# Nanobody mutants against cytochrome c(L)

The target was cytochrome c(L), a periplasmic protein from Pseudomonadota, and the binder was a 123-residue nanobody.

Target sequence: MKNTPRTAGVLSLAVLSLAAAAAQAQITFRNVTDGSALDMANAREEGRDTPGVKQFLETGKNPYNSKPACLKQGEDLMLTACSACHGHYAEGKIGPSLTDDYWTYPEGKTDEGLFSIIFGGARAQMGPQYLSLTLDEMLQVMAWVRHIYHGPVEAADWMTDEERKVYKPWSPDQKLEVPDGAVCAP

Starting nanobody: QVQLQESGGGLVQAGSSLRLACAATGSISGILRIGWYRQAPGKQRGMVAIITAPSIIYYADSVKGRFTISRDNAKNTVYLQMNSLKPEDTATYYCHAEKINFDGAKLGVSEYWGQGTQVTVSS

The target site combined helical residues (Gln73, Asp76, Leu77, Leu79, Thr80, Ala81, Glu137, Gln140) with loop residues (Arg44, Gln125, Pro128, Leu131, Ser132, Leu133, Thr134). Numbering is sequential along each chain and follows no antibody scheme.

All structures and binding effects here were computed, and however plausible, none was measured. Each mutant was built on and compared with the incumbent, the best design up to that point. The first incumbent was the starting nanobody, which had no reliable modelled position on the target.

## Phenylalanine in place of Leu32, valine in place of Thr52, arginine in place of Tyr58

This mutant changed Leu32 in CDR1 and Thr52 and Tyr58 in CDR2, none with a known target partner. It scored below the incumbent. Its placement was also uncertain, so no single mutation could be blamed.

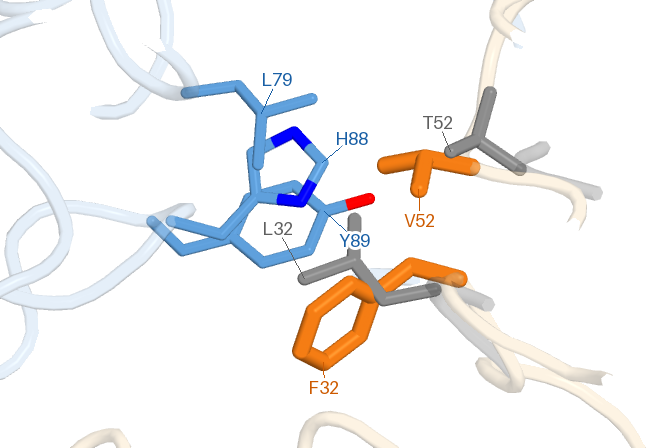
Phe32 and Val52 near target Leu79, His88 and Tyr89, with the old binder laid onto the new pose (in all close-ups, old side chains are gray, new ones orange and target residues blue). Only one of the repeated predictions is pictured each time, with dashes for its possible hydrogen bonds; only those that persist from model to model count as bonds in the text.

## Tyrosine in place of Thr52

A large aromatic side chain replaced the small CDR2 threonine, whose contacts were undefined. The mutation was predicted to be deleterious. No dependable pose emerged to explain why.

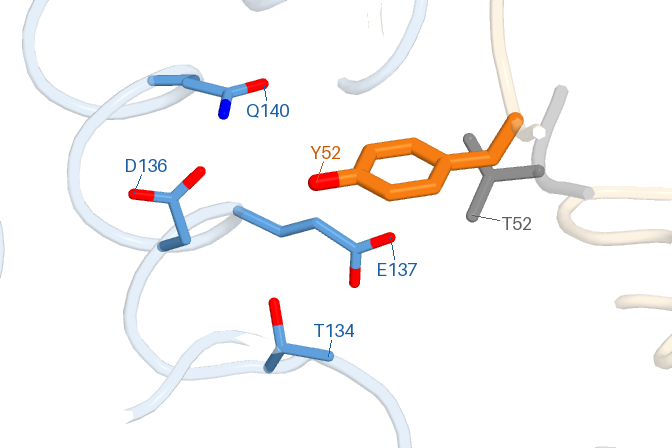
Tyrosine in place of Thr52, with target Thr134, Asp136, Glu137 and Gln140.

## Leucine in place of Ile56, arginine in place of Tyr58, serine in place of Ala105

CDR2 received a leucine and a positive charge, and CDR3 a hydroxyl, at positions without established contacts. The combination was computed to be unfavorable. The binding mode stayed unresolved, leaving the cause open.

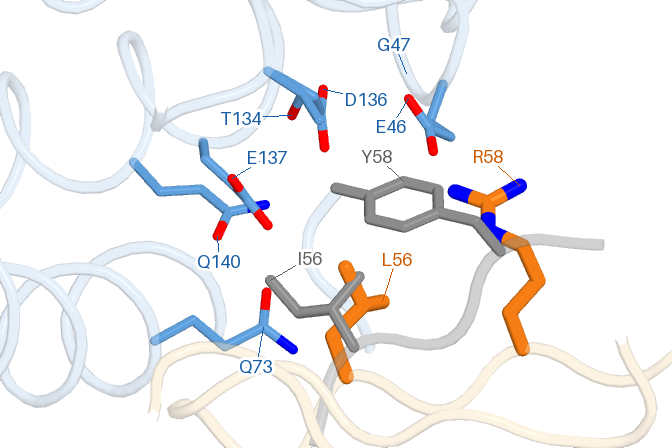
Arg58 and Leu56, with target Glu46, Gly47, Gln73, Thr134, Asp136, Glu137 and Gln140.

## Isoleucine in place of Leu32, tryptophan in place of Tyr58, valine in place of Phe102

One hydrophobic side chain changed in each CDR, again with no trustworthy contacts beforehand. The mutant scored below the starting nanobody, which remained the incumbent. It could not be placed with confidence either.

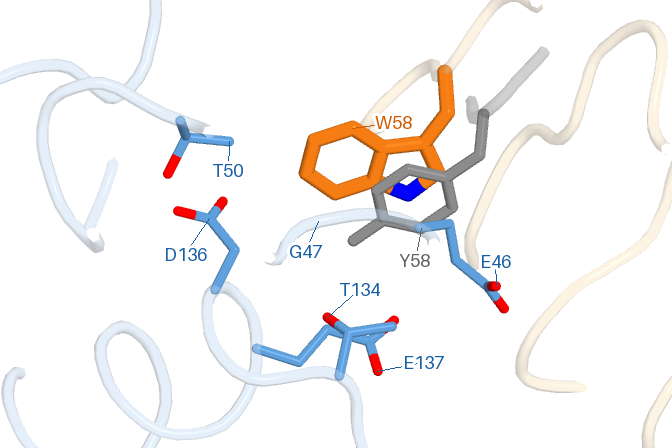
Tryptophan in place of Tyr58, with target Glu46, Gly47, Thr50, Thr134, Asp136 and Glu137.

## Phenylalanine in place of Leu32

Here the CDR1 leucine, which had no assignable partner, was mutated alone. The modelled interface improved greatly, and this mutant became the incumbent.

The nanobody now had a well-defined pose, with Phe32 against the target's Leu77, Thr80, Ala81 and Leu133. A broad, rigid ring probably covered this largely nonpolar patch better than leucine could. The same mutation had not been enough when accompanied by Val52 and Arg58.

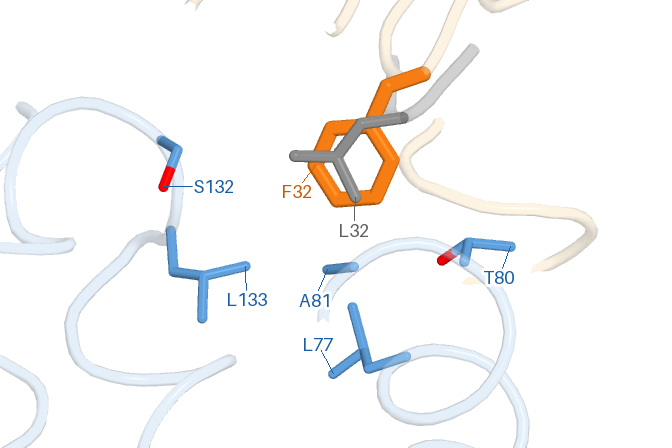
Phenylalanine in place of Leu32, with target Leu77, Thr80, Ala81, Ser132 and Leu133.

## Isoleucine in place of Arg33

Arg33 in CDR1 formed a salt bridge with the target's Glu137 and hydrogen-bonded to the backbone of Ser132. It also lay against the target's Arg44, despite their like charges. Isoleucine was predicted to be strongly deleterious.

The pose became uncertain again. A short hydrocarbon side chain can make neither polar interaction, and that loss presumably outweighed any relief from charge repulsion.

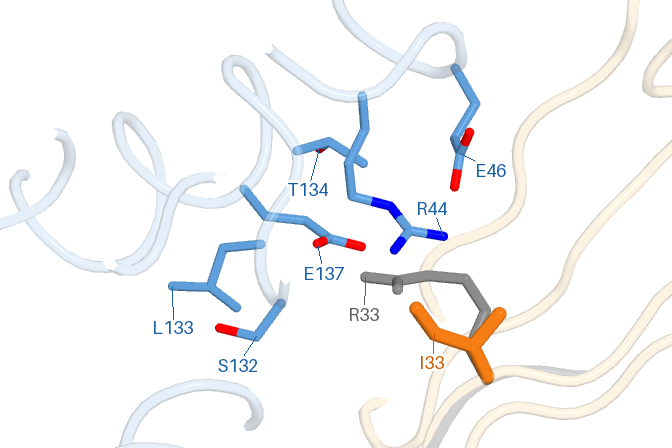
Isoleucine in place of Arg33, laid onto the earlier design's pose, with target Arg44, Glu46, Ser132, Leu133, Thr134 and Glu137.

## Isoleucine in place of Phe32

Phe32 covered the target's Leu77, Thr80, Ala81 and Leu133. With isoleucine there, the mutant scored far below the incumbent and had no reliable placement. Like the original leucine, isoleucine is hydrophobic but smaller and not flat, which suggested that the patch needed the ring's size or shape.

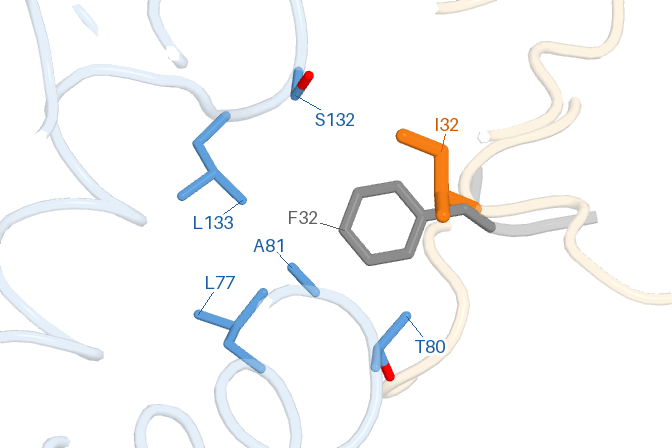
Isoleucine in place of Phe32, with target Leu77, Thr80, Ala81, Ser132 and Leu133.

## Tyrosine in place of Phe102

Phe102 in CDR3 rested on the target's Cys85 and Ile94. Adding a hydroxyl to its ring was computed to be favorable, and Tyr102 joined Phe32 in the incumbent.

The tyrosine instead lay against the target's Ala84 and hydrogen-bonded to the backbone of Thr80. The gain may have come from adding a polar anchor while keeping an aromatic surface.

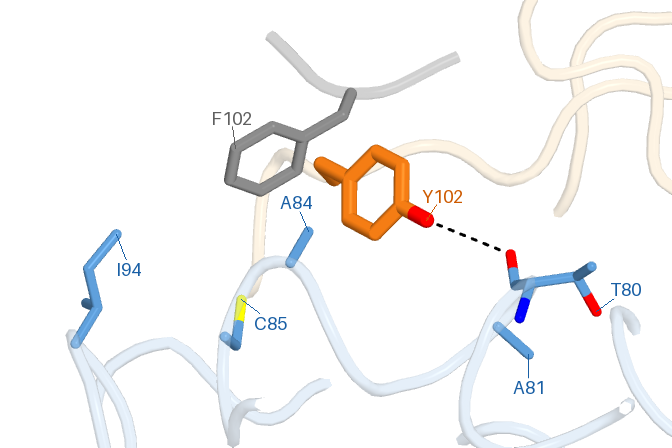
Tyrosine in place of Phe102, with target Thr80, Ala81, Ala84, Cys85 and Ile94.

## Arginine in place of Pro54

Pro54 in CDR2 sat against Asp76 and Leu77 on a target helix. The mutant scored far below the incumbent and could no longer be positioned with confidence. Proline restricts the backbone, so the loop, with its other residues unchanged, may have depended on it for shape.

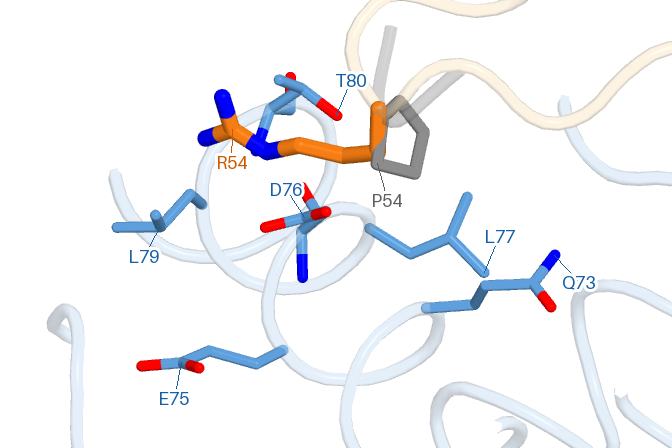
Arginine in place of Pro54, laid onto the earlier design's pose, with target Gln73, Glu75, Asp76, Leu77, Leu79 and Thr80.

## Valine in place of Thr52

Thr52 hydrogen-bonded to the target's Glu137, and valine has nearly the same shape with a methyl where the hydroxyl was. The modelled interface deteriorated. Val52 only grazed the target's Leu77 and Glu137, so in this version of the loop the hydrogen bond was apparently lost without compensation.

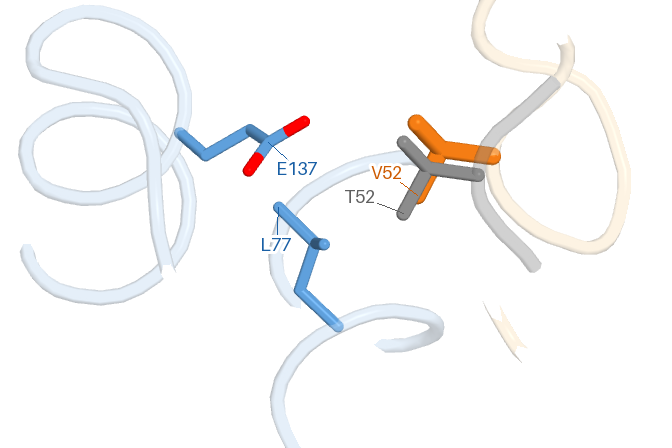
Valine in place of Thr52, with target Leu77 and Glu137.

## Glycine in place of Ala53, arginine in place of Pro54, serine in place of Ala105

In CDR2, Ala53 brushed the target's Thr80 and Pro54 rested on Asp76 and Leu77. Ala105 in CDR3 had no consistent partner. Together the mutations were computed to be highly unfavorable.

Arg54 lay against the target's Asp76 and made a backbone hydrogen bond to it, but came close to the like-charged Lys72. Gly53 and Ser105 made only glancing contact, with the target's Asp76 and Gln125 respectively. The binder's Tyr58 gained a hydrogen bond and packing with Asp136, while Phe32 lost Leu77, Ala81 and Leu133. Dislodging that ring was a likely cost, though no one mutation could be held responsible.

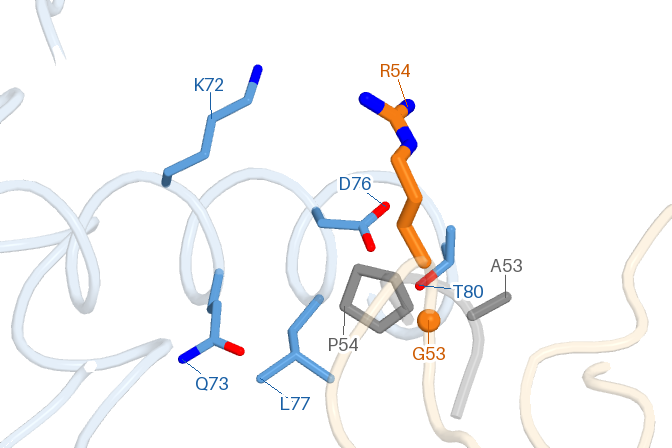
Arg54 and Gly53, with target Lys72, Gln73, Asp76, Leu77 and Thr80.

## Tyrosine in place of Ile100

Ile100 in CDR3 packed against the target's Ala81 and Ser132. The bulkier tyrosine was predicted to be deleterious. It kept those partners, but the binder's Phe32 shifted toward Ser132 and lost Leu77, Thr80 and Ala81. The new ring seemed to crowd Phe32 off its patch.

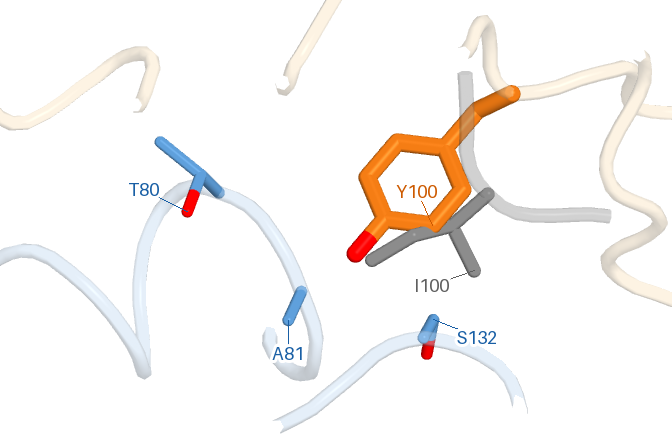
Tyrosine in place of Ile100, with target Thr80, Ala81 and Ser132.

## Valine in place of Ile100

This mutation shortened the side chain touching the target's Ala81 and Ser132 by one carbon. It scored below the incumbent. Val100 made no lasting target contact, and Phe32 lost Ala81. Isoleucine therefore appeared to be the right size, long enough to reach the target without displacing Phe32.

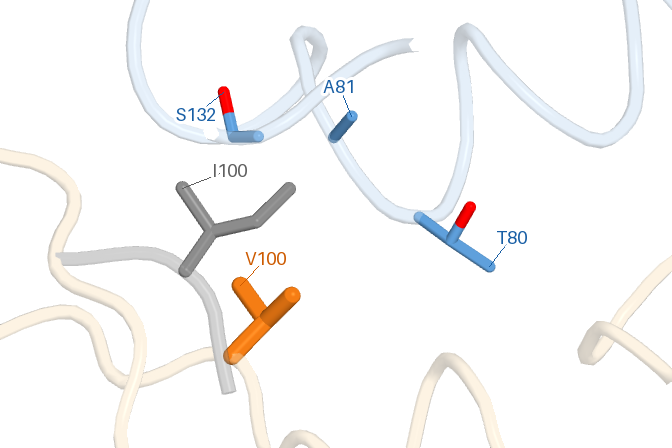
Valine in place of Ile100, with target Thr80, Ala81 and Ser132.

## Arginine in place of Tyr58, leucine in place of Ile100, isoleucine in place of Leu107

Tyr58 lay against the target's Glu46, Gly47, Thr134 and Glu137, hydrogen-bonding to Thr134 and Glu137. In CDR3, Ile100 touched the target's Ala81 and Ser132, and Leu107 its Pro128 and Tyr130. The set was computed to be unfavorable.

Arg58 merely skimmed the target's Glu46, Gly47 and Thr134, forming no salt bridge despite the nearby acids. Leu100 kept only Ala81, and Ile107 made slight contact with Ala81 and Gln129. The binder's Ala53 and Ser55 gained contacts with Asp76, but its Glu98 approached the like-charged Glu46 and its Arg33 stopped packing against Arg44. Thinner contact at the mutated positions probably contributed, in unknown shares.

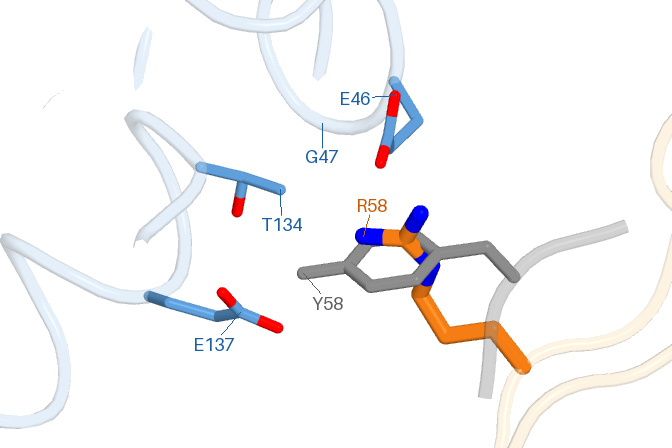
Arginine in place of Tyr58, with target Glu46, Gly47, Thr134 and Glu137.

## Isoleucine in place of Arg33, with Tyr102 present

Arg33 still touched the target's Arg44 and bonded to Glu137 and the Ser132 backbone. Its replacement was again predicted to be severely deleterious, leaving no credible pose. Tyr102 evidently could not make up for the missing polar contacts.

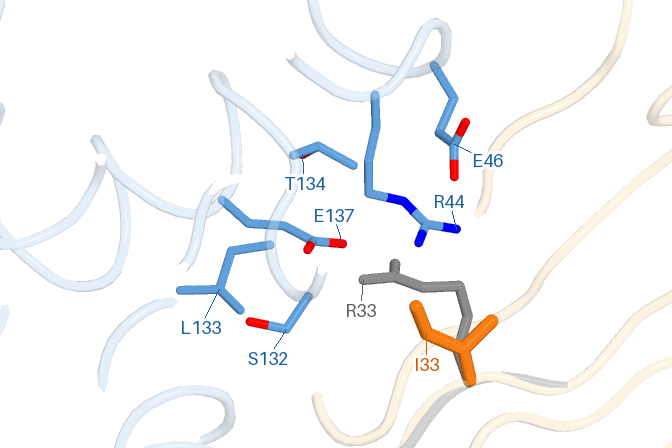
Isoleucine in place of Arg33, laid onto the earlier design's pose, with target Arg44, Glu46, Ser132, Leu133, Thr134 and Glu137.

## Valine in place of Thr52, glycine in place of Ala53, arginine in place of Pro54

These consecutive CDR2 residues had supplied a hydrogen bond to the target's Glu137 (Thr52), a light touch on Thr80 (Ala53), and packing on Asp76 and Leu77 (Pro54). The combination was predicted to be beneficial, and all three mutations entered the incumbent.

Val52 and Gly53 touched the target only lightly. Arg54 lay against its Asp76 and Thr80, with a backbone hydrogen bond to Asp76. The binder's Ser55 gained hydrogen bonds to that aspartate, including a backbone one, and Ile56 packed against it. Tyr58 gave up its packing on Glu46 and Gly47 and its bond to Thr134.

Val52 and Arg54 had each been unfavorable alone, as had Gly53 and Arg54 together with Ser105. The benefit thus seemed to belong to the loop as a whole, which probably settled into a new fit around Asp76 while leaving Phe32 in place.

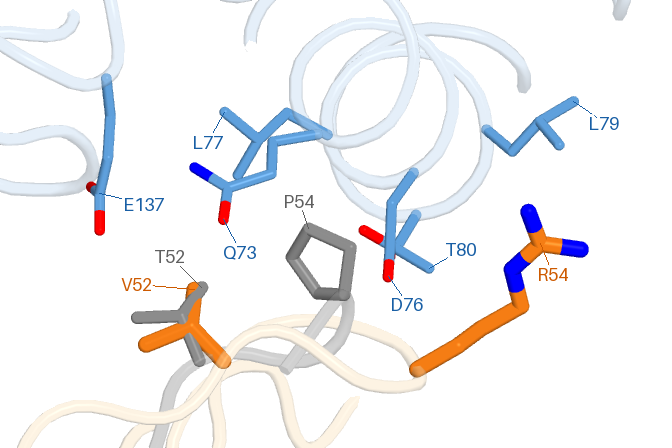
Arg54 and Val52, with target Gln73, Asp76, Leu77, Leu79, Thr80 and Glu137.

## Tyrosine in place of Arg54

Arg54 packed against the target's Asp76 and Thr80 and made a backbone hydrogen bond to Asp76. Tyrosine was predicted to be neutral, and the incumbent kept arginine. Tyr54 preserved those interactions and also reached the target's Leu79. In this loop, the backbone bond and side-chain packing seemed to matter more than positive charge.

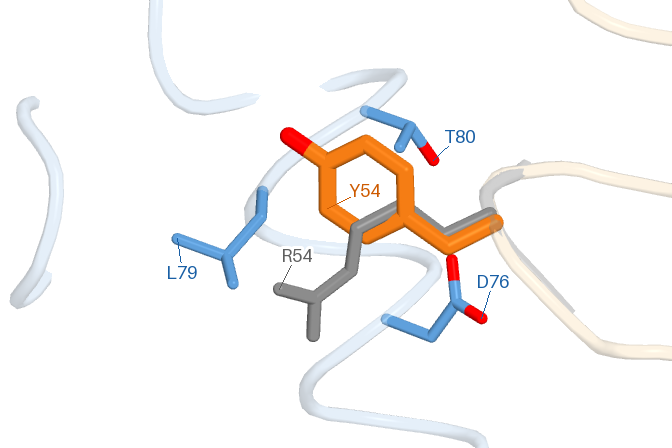
Tyrosine in place of Arg54, with target Asp76, Leu79 and Thr80.

## Methionine in place of Phe32

A flexible, nonpolar chain replaced the ring that spanned the target's Leu77, Thr80, Ala81 and Leu133. The modelled interface deteriorated. Met32 retained Thr80 and Ala81 but missed the leucines, and the binder's Arg54 lost its packing on Thr80. Methionine was probably too narrow to cover the patch.

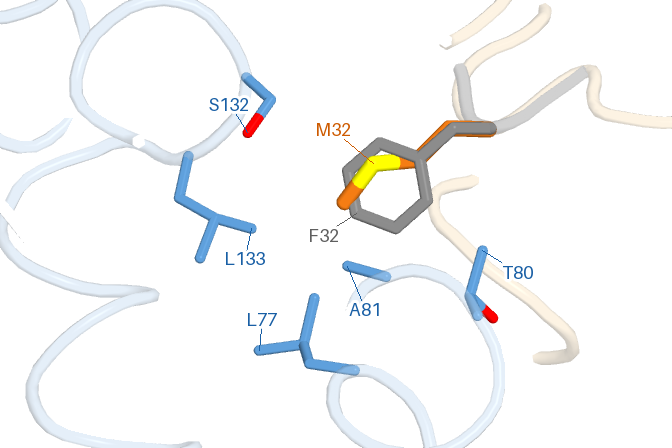
Methionine in place of Phe32, with target Leu77, Thr80, Ala81, Ser132 and Leu133.

## The best design and what the target wanted

The best design carried Phe32, Val52, Gly53, Arg54 and Tyr102. It scored far above the starting nanobody and had a confidently modelled interface.

Final nanobody: QVQLQESGGGLVQAGSSLRLACAATGSISGIFRIGWYRQAPGKQRGMVAIIVGRSIIYYADSVKGRFTISRDNAKNTVYLQMNSLKPEDTATYYCHAEKINYDGAKLGVSEYWGQGTQVTVSS

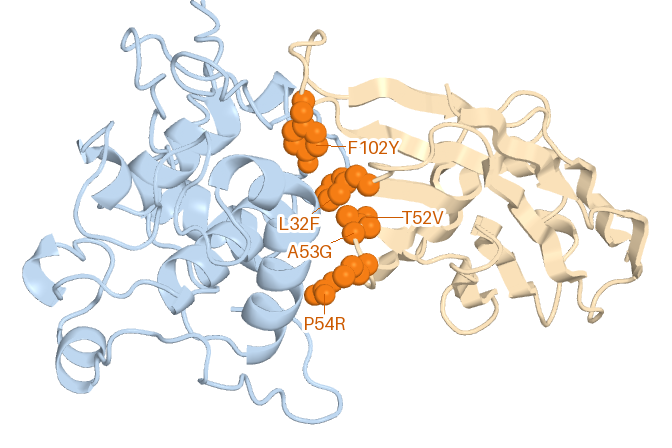
The whole final complex, with the target pale blue, the binder pale orange and side chains that differ from the start as orange spheres.

The predictions favored an interface anchored by CDR1. Position 32 needed a broad ring over the target's Leu77, Thr80, Ala81 and Leu133, where phenylalanine outdid leucine, isoleucine and methionine. Position 33 favored arginine, reaching the target's Glu137 and Ser132 backbone.

In CDR2, they favored a loop fitted around the target's Asp76, with hydrogen bonds from Ser55 and the backbone at position 54, where arginine or tyrosine served. Ile56 packed along the target's Gln73, Asp76 and Leu77, and Tyr58 hydrogen-bonded to Glu137. Every mutant replacing Tyr58 scored lower, though all carried other mutations too.

In CDR3, the medium-sized Ile100 was preferred against the target's Ala81. Tyrosine was favored over phenylalanine at 102, although its contacts were not evident in the final model. Glu98, which formed a salt bridge with the target's Arg44, and Val109, which rested on Ser132, were never mutated.

The predictions argued against stripping the polar group from position 33, enlarging or shortening Ile100, introducing Val52 or Arg54 without the rest of the remodelled loop, and gaining contacts elsewhere at the expense of Phe32.